# Reading a Binder Interface on MJ1679, Swap by Swap

A tryptophan on the last helix of MJ1679, an uncharacterized protein from Methanocaldococcus jannaschii, offers a binder both a broad ring to cover and a ring nitrogen that can donate a hydrogen bond. Around it, greasy side chains mingle with charged ones. We approach this target with a three-helix minibinder of 94 residues.

Target sequence: MIEEEITLKIPKSIVNQIDELIKEGYFSSRDEFVRYAVRESLTEIAISKKMSREECKKIWEEYKIRKKDIKIDEKEIEELLDEVDKEWKKWKKLKLK

Starting binder: SEADEAQEAYTVRRLADLKARARAMEIFLNSNEELSEEIKAEIRSIFARLLARAIRLIQAIAQTPPGESGELIENFDRVYDKFAAFSDELLAEQ

Predicted starting complex, target first:
């Protein structure tokens, strides 16, 4: 046994978009699309964890030379974190209703 | 210095991880039928604000002399941790 079965429910509008790609020849089946999407997501995560020092340095230098005034207020960070915590709890309560 | 370069790589890797998490979250939200569109919009707003702040923080860190960026790095890590915790929780509700 080298595979496990996963059952998914996907919105019809998204399935329609997948089906349009199949009709256009980008994928042969819904299963192929989903396997591709999972592989791409796992690949992106793996890349972020295994980026070399050279790749990181290149990206860092791009941020270092960016010509934009950046203002960071620590109070704004505290307020953001408090706000998102409250908003996160709020939607979870609404979902349960 | 070597320590500075290690910190830079750490910060870049966490930003790349945030971007990967954001894509995974969008795939989940676009495919999910249980959450209303209003709740999805609220979730997207939370993640967008956290990501935007993380990007501003790394820009500020990169433009700050090493040794003067400690509080900025701490705040970047706090924003990262919040994003990661929320994304882990959201994706676990499959």

Every structure and binding verdict here is computed, not measured. Each candidate is made from the best design so far, the incumbent, and compared with it. Swaps are always in the binder.

## 1. Position 57

What happens if we shorten a side chain in the second helix, swapping leucine 57 to valine?

Result: Predicted binding is unchanged, and the start remains the incumbent. Leu57 spans target Ile72 and Ile77, while valine reaches only Ile72. The shorter reach seems tolerable, perhaps because other binder residues also cover target Ile77.

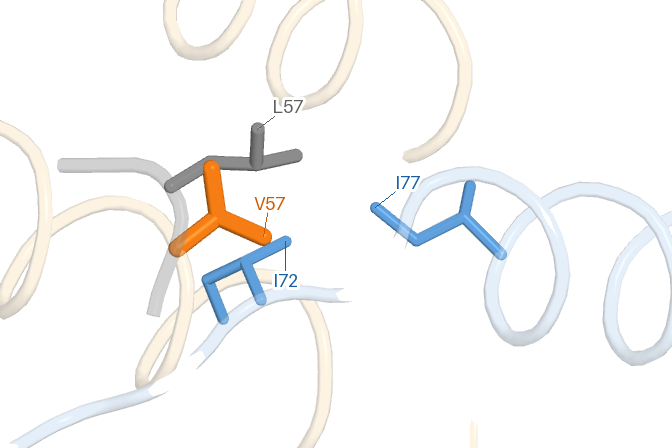
Leucine 57 to valine, with the old side chain gray, the new one orange, and target Ile72 and Ile77 blue. Here and below, any dashes link polar atoms that lie close in one sampled model; some don't hold up in repeat predictions, and the text doesn't count them.

## 2. Position 50

And if we enlarge one instead, leucine 50 to phenylalanine?

Result: This candidate is predicted to bind far worse, so leucine stays. Leu50 nestles against target Leu80 and Val84. With phenylalanine, the binder cannot be placed reliably, so we have no new contacts to read. A rigid ring plausibly fits this patch less well than a branched chain.

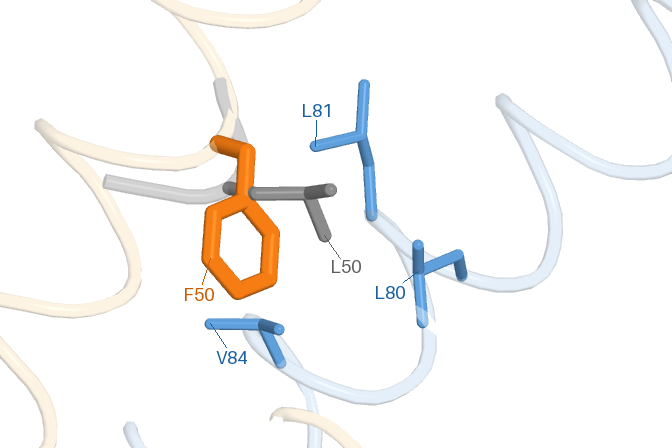
Leucine 50 to phenylalanine near target Leu80, Leu81 and Val84, with the old binder laid onto the new pose.

## 3. Position 10

What do you expect from tyrosine 10 to lysine, in the first helix?

Result: The swap is expected to enhance affinity, and Lys10 enters the incumbent. Neither side chain keeps in touch with the target. Elsewhere, binder Arg13 gains contact with target Met51, and binder Asn75 and Arg78 engage target Glu74, but no direct contact at position 10 explains the gain.

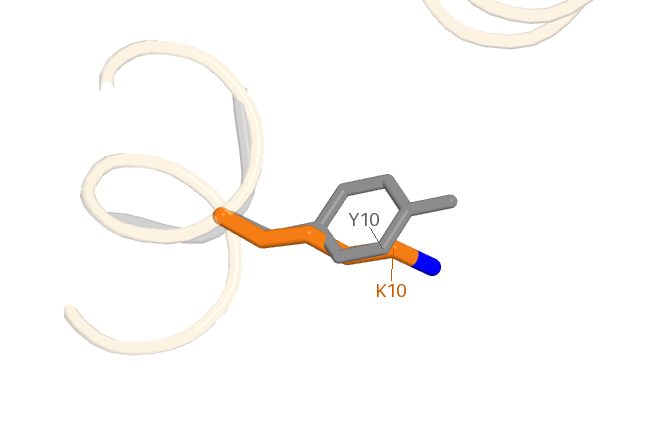
Tyrosine 10 to lysine, with no target residue near enough to draw.

## 4. Positions 58 and 71

How does isoleucine 58 to phenylalanine fare alongside glutamate 71 to arginine?

Result: Predicted binding is reduced, and the pair is set aside. Phe58 meets target Trp60 and Tyr63, as isoleucine does, and Arg71 replaces a like-charge encounter with a salt bridge to target Glu74. However, binder Glu8 loses its hydrogen bond to target Trp60, and binder Thr11 leaves that ring. Those losses may matter, though we cannot blame either swap alone.

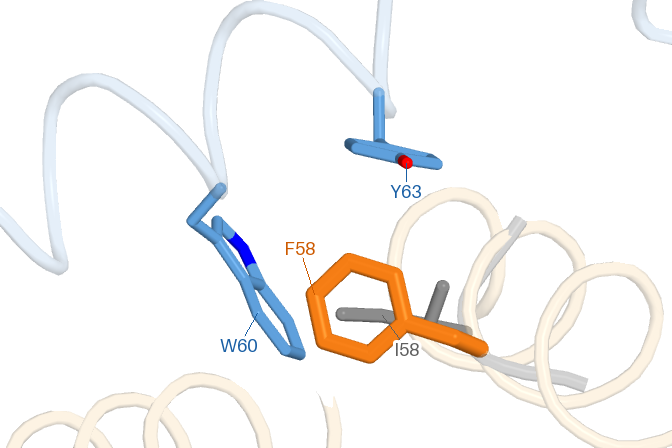
Isoleucine 58 to phenylalanine beside target Trp60 and Tyr63.

## 5. Positions 12 and 58

What if isoleucine 58 to phenylalanine comes with valine 12 to threonine?

Result: This pair is predicted to bind slightly better, and both swaps join the incumbent. Thr12, similar to valine in shape but more polar, keeps target Cys56 and Ile59 and gives up Trp60. Phe58 again lies against target Trp60 and Tyr63. The two may suit each other around that tryptophan, but the contacts do not settle it.

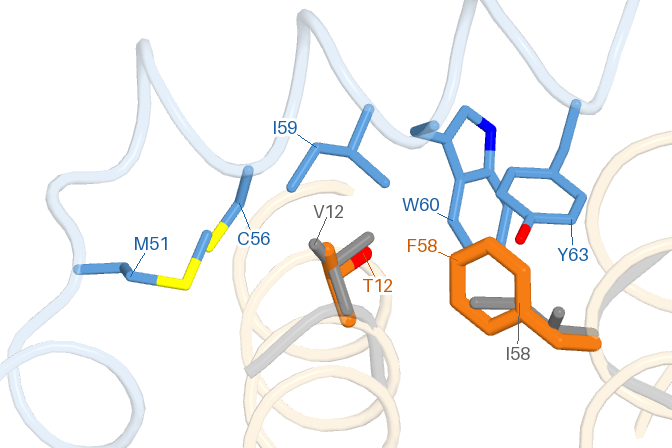
Valine 12 to threonine and isoleucine 58 to phenylalanine, with target Cys56, Ile59, Trp60 and Tyr63.

## 6. Positions 71 and 75

In the third helix, what comes of glutamate 71 to arginine with asparagine 75 to tyrosine?

Result: Expected affinity is about the same, and neither is kept. Arg71 again turns like charges into a salt bridge at target Glu74. Where Asn75 touches target Ile77, tyrosine also reaches Glu74 and hydrogen-bonds to Glu78. Such polar contacts compete with water, which may explain why they add so little.

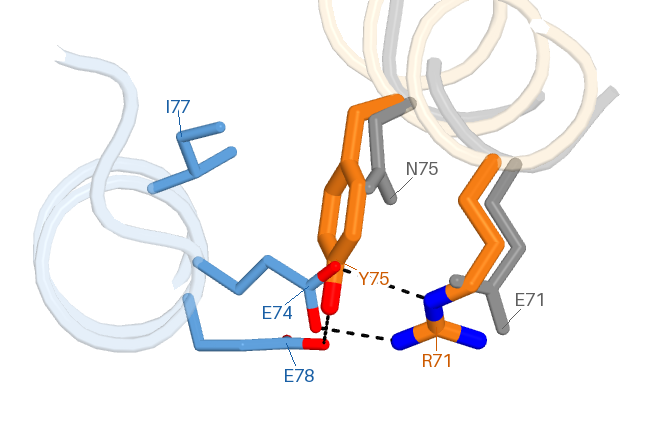
Asparagine 75 to tyrosine and glutamate 71 to arginine, facing target Glu74, Ile77 and Glu78.

## 7. Positions 31, 53 and 79

How would you rank serine 31 to glutamine, arginine 53 to asparagine and valine 79 to tyrosine together?

Result: This is expected to be a far weaker binder, and the incumbent stands. Binder Asn53 keeps target Leu80 but loses arginine's salt bridge to Glu76. Tyr79 presses on target Leu80 and Leu81, where valine only skims the surface, and Gln31 loses serine's faint contacts. The whole pose shifts. Lost charge and added bulk are both suspects.

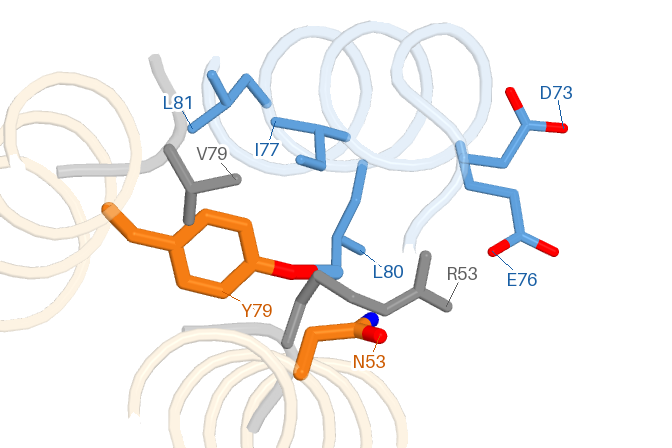
Arginine 53 to asparagine and valine 79 to tyrosine, with target Glu76, Ile77, Leu80 and Leu81.

## 8. Positions 33 and 86

What about glutamate 33 to tyrosine, in a loop, with phenylalanine 86 to isoleucine?

Result: Predicted binding is essentially unchanged, so neither goes forward. Tyr33 keeps glutamate's contacts with target Lys9, Ile10 and Pro11 and adds hydrogen bonds to the nearby target backbone. The smaller Ile86 holds target Trp88 but loses Val84. The effects may cancel, or both may be small.

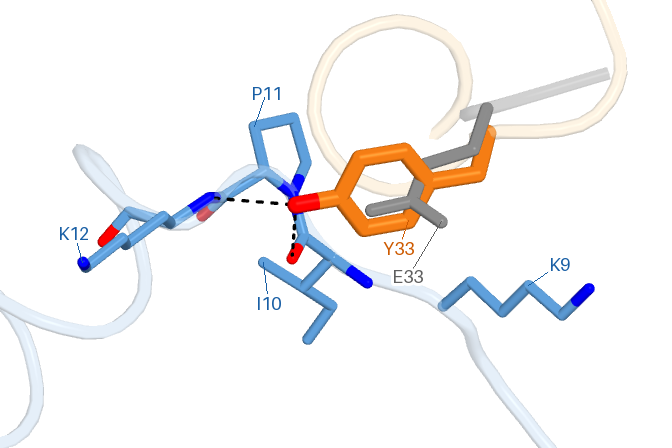
Glutamate 33 to tyrosine beside target Lys9, Ile10, Pro11 and Lys12.

## 9. Position 8

What follows from removing a charge, glutamate 8 to glutamine?

Result: The candidate is predicted to bind about equally well, and Glu8 stays. Either side chain rests against target Trp60, suggesting that this contact does not depend on charge.

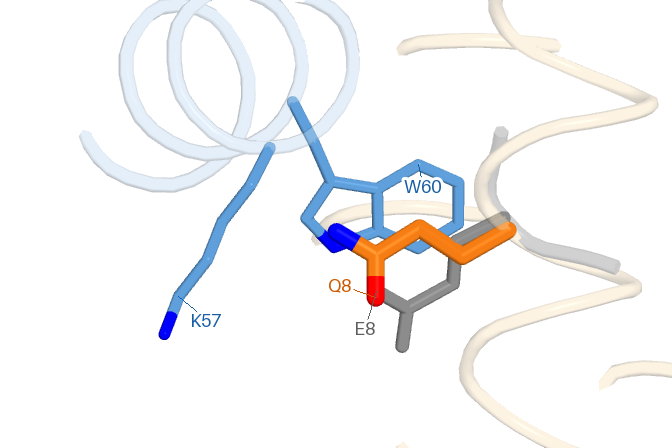
Glutamate 8 to glutamine near target Lys57 and Trp60.

## 10. Positions 6, 47 and 53

Where do alanine 6 to glutamine, phenylalanine 47 to valine and arginine 53 to tyrosine take us?

Result: They are predicted to weaken binding slightly and are dropped. Position 6 only grazes target Arg53 either way. Val47 no longer reaches target Trp88. Binder Tyr53 gives up the salt bridge to target Glu76, but lies along Glu76, Ile77 and Leu80 and hydrogen-bonds to the Asp73 backbone, perhaps offsetting some of the loss.

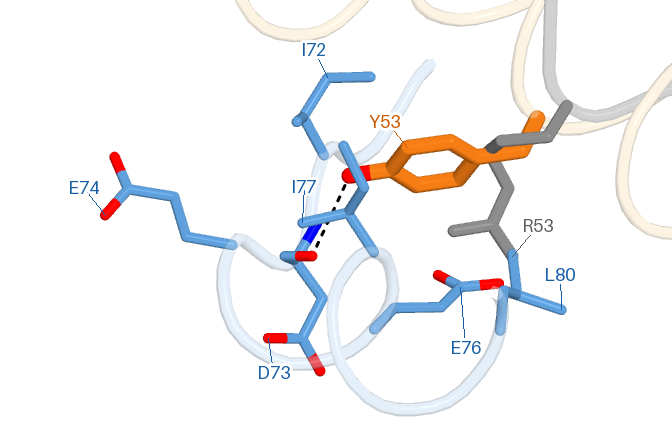
Arginine 53 to tyrosine among target Asp73, Glu76, Ile77 and Leu80.

## 11. Position 56

Opposite a target loop, what does arginine 56 to methionine do?

Result: Expected affinity holds level, and the incumbent keeps arginine. Arg56 hydrogen-bonds to the backbone of target Lys71, whereas methionine cannot donate that bond and merely brushes the loop. The bond appears dispensable.

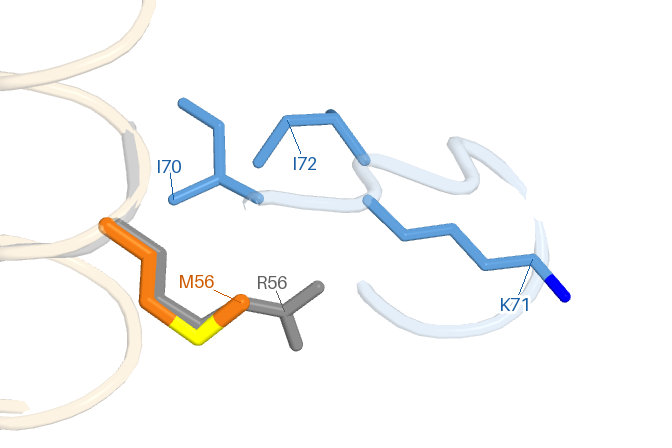
Arginine 56 to methionine beside target Ile70, Lys71 and Ile72.

## 12. Position 46

How does the interface respond to isoleucine 46 to tyrosine?

Result: Predicted binding is slightly reduced, so isoleucine stays. Ile46 sits among target Val84, Glu87 and Trp88, and tyrosine exchanges Trp88 for Glu83. Covering the tryptophan is probably worth more than lying beside another acidic side chain.

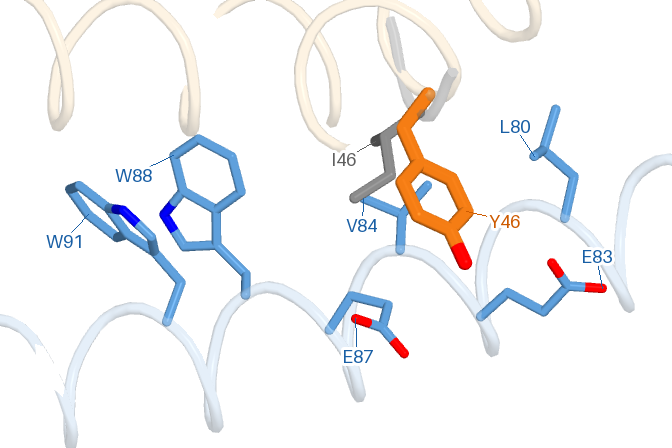
Isoleucine 46 to tyrosine, with target Glu83, Val84, Glu87 and Trp88.

## 13. Positions 13, 63 and 75

What happens with three aromatic swaps: arginine 13 to tryptophan, glutamine 63 to tryptophan and asparagine 75 to tyrosine?

Result: The set is expected to reduce affinity and is not kept. Trp13 leaves target Met51 and Cys56 for Ser48 and Lys49. Trp63 bonds to the target backbone at Lys64, where glutamine bonds at Tyr63 and Arg66. Tyr75 repeats its contacts from the neutral candidate 6, so suspicion leans toward the tryptophans, though neither is tested alone.

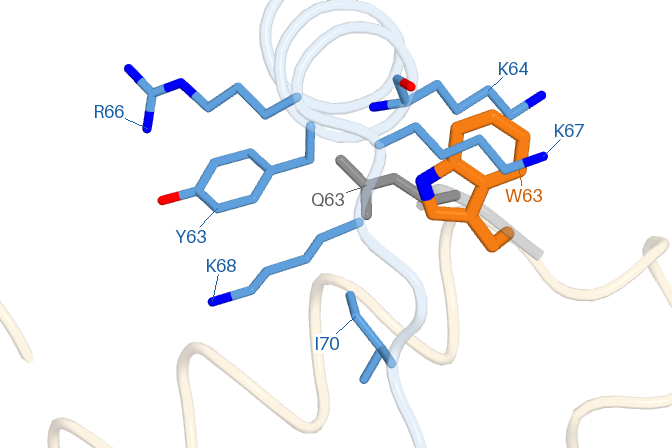
Glutamine 63 to tryptophan near target Tyr63, Lys64, Arg66 and Lys67.

## 14. Position 49

What is your guess for arginine 49 to phenylalanine, midway along the second helix?

Result: The candidate is predicted to bind worse, and arginine remains. Arg49 forms salt bridges with target Glu83 and Glu87, while phenylalanine makes only glancing contact with Leu80. This lone swap suggests that the acidic patch favors a long, positive partner.

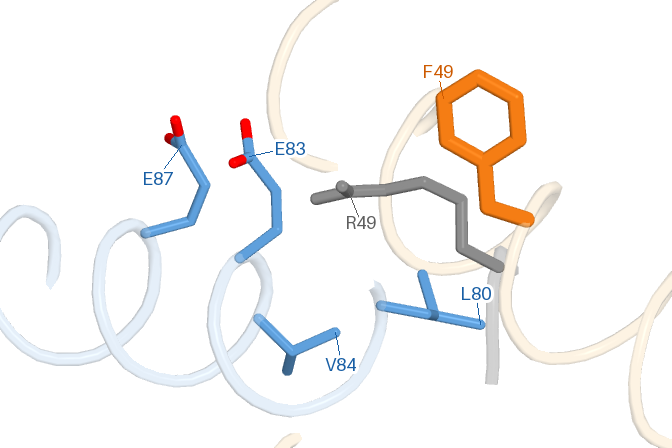
Arginine 49 to phenylalanine facing target Leu80, Glu83, Val84 and Glu87.

## 15. Positions 82 and 89

How about lysine 82 to tyrosine with glutamate 89 to glutamine, both in the third helix?

Result: The pair is predicted to weaken binding, leaving the incumbent in place. Tyr82 still touches target Leu81 but loses the salt bridge to Asp85. Gln89 keeps a hydrogen bond to target Trp88, while the salt bridge to Lys92 becomes a hydrogen bond. Lost charge pairing is a likely cause, though we cannot apportion it.

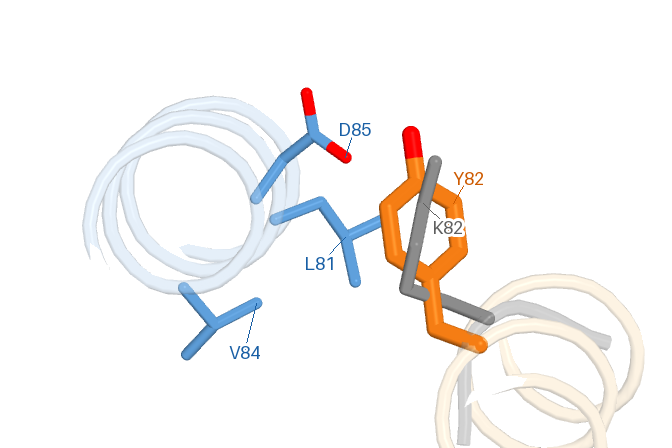
Lysine 82 to tyrosine beside target Leu81, Val84 and Asp85.

## 16. Positions 33, 47 and 50

What do we get from glutamate 33 to isoleucine, phenylalanine 47 to tyrosine and leucine 50 to phenylalanine?

Result: Predicted binding is greatly reduced, and all three are discarded. Phe50 keeps target Val84 but leaves Leu80 for Glu87 and Trp88. Tyr47 loses hold of target Trp88, and Ile33 retains only Pro11 of the target loop. Candidate 2 shows that Phe50 alone can cause a large drop, though its companions may contribute here.

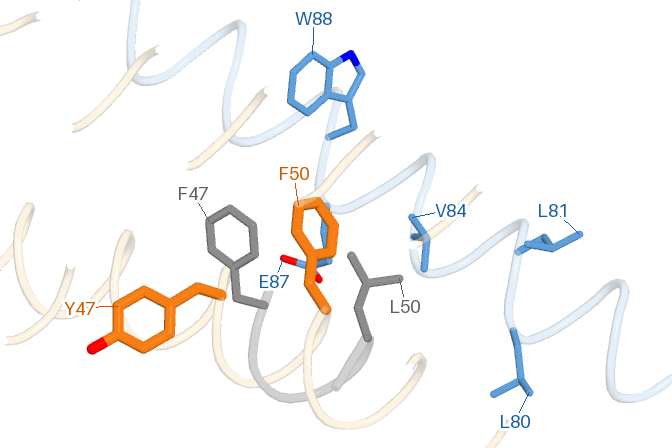
Leucine 50 to phenylalanine and phenylalanine 47 to tyrosine, with target Leu80, Val84, Glu87 and Trp88.

## 17. Positions 55, 86 and 93

What of isoleucine 55 to glutamate, phenylalanine 86 to asparagine and glutamate 93 to leucine?

Result: This is expected to be a stronger binder, and it becomes the incumbent. Glu55 hydrogen-bonds to target Tyr63, which isoleucine scarcely reaches. Asn86 keeps target Trp88 but loses Val84. Leu93 trades a salt bridge with target Lys95 for nonpolar contact with Trp91. The new bond and the extra tryptophan cover may both help, but the credit belongs to the set.

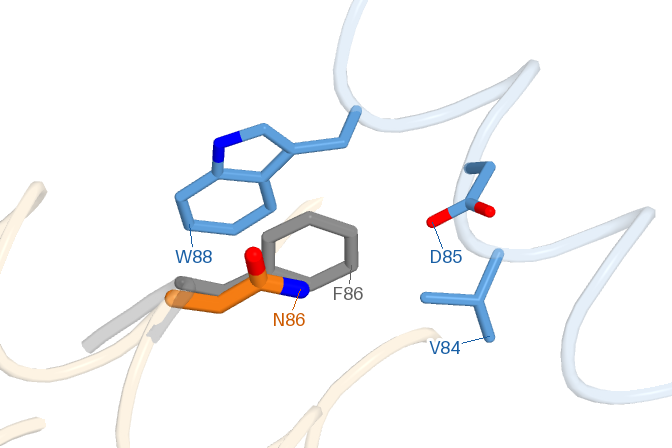
Phenylalanine 86 to asparagine near target Val84, Asp85 and Trp88.

## 18. Position 23

Back in the first helix, what does arginine 23 to asparagine do?

Result: Predicted binding is about the same, and Arg23 stays. Arginine forms a salt bridge with target Glu44, while the shorter asparagine finds no lasting partner. This particular bridge apparently contributes little.

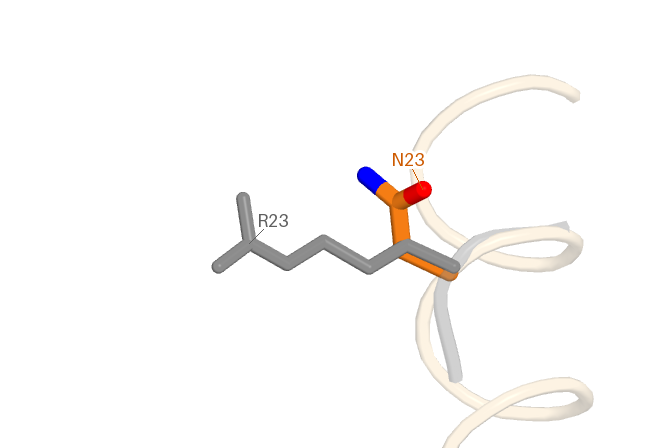
Arginine 23 to asparagine, with the old binder laid onto the new pose and no target residue near enough to draw.

## The best design and what the target wants

Candidate 17 is the overall best and is predicted to bind far better than the start. It carries Lys10, Thr12, Glu55, Phe58, Asn86 and Leu93.

Final binder: SEADEAQEAKTTRRLADLKARARAMEIFLNSNEELSEEIKAEIRSIFARLLARAERLFQAIAQTPPGESGELIENFDRVYDKFAANSDELLALQ

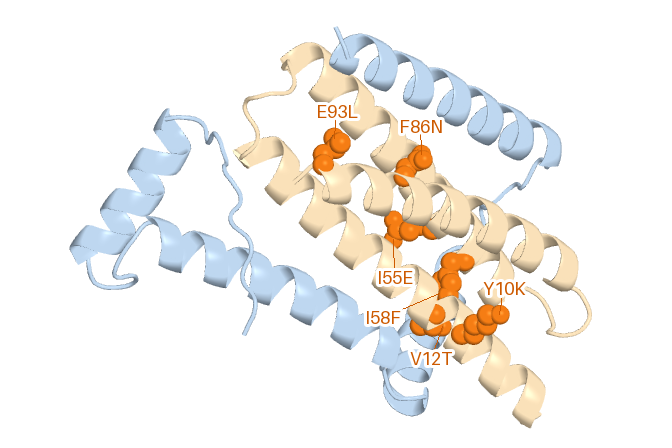
The final complex, with the target pale blue, the binder pale orange and side chains that differ from the start as orange spheres.

The predictions favor compact, branched hydrophobic residues against the target's last helix. Binder Leu50, on target Leu80 and Val84, is the clearest case, with a milder preference for binder Ile46 beside target Trp88. Binder Phe47 also covers that ring, and binder Leu93 meets target Trp91, though neither is tested alone.

Beside this strip, the predictions favor matched charges, most clearly binder Arg49 facing target Glu83 and Glu87. Grouped swaps also support keeping binder Arg53, Lys82 and Glu89 opposite target Glu76, Asp85 and Lys92. At the other aromatic patch, around target Trp60 and Tyr63, the favored binder offers Phe58 for packing and Glu55 for hydrogen bonding, with Thr12 nearby, each adopted in combination.

Binder positions 8, 23, 56 and 57 tolerate the swaps tried. For predicted affinity, avoid aromatic bulk at 50 and, less strongly, at 46, be wary of tryptophans at 13 and 63 together, and do not strip away the charges that flank the hydrophobic strip.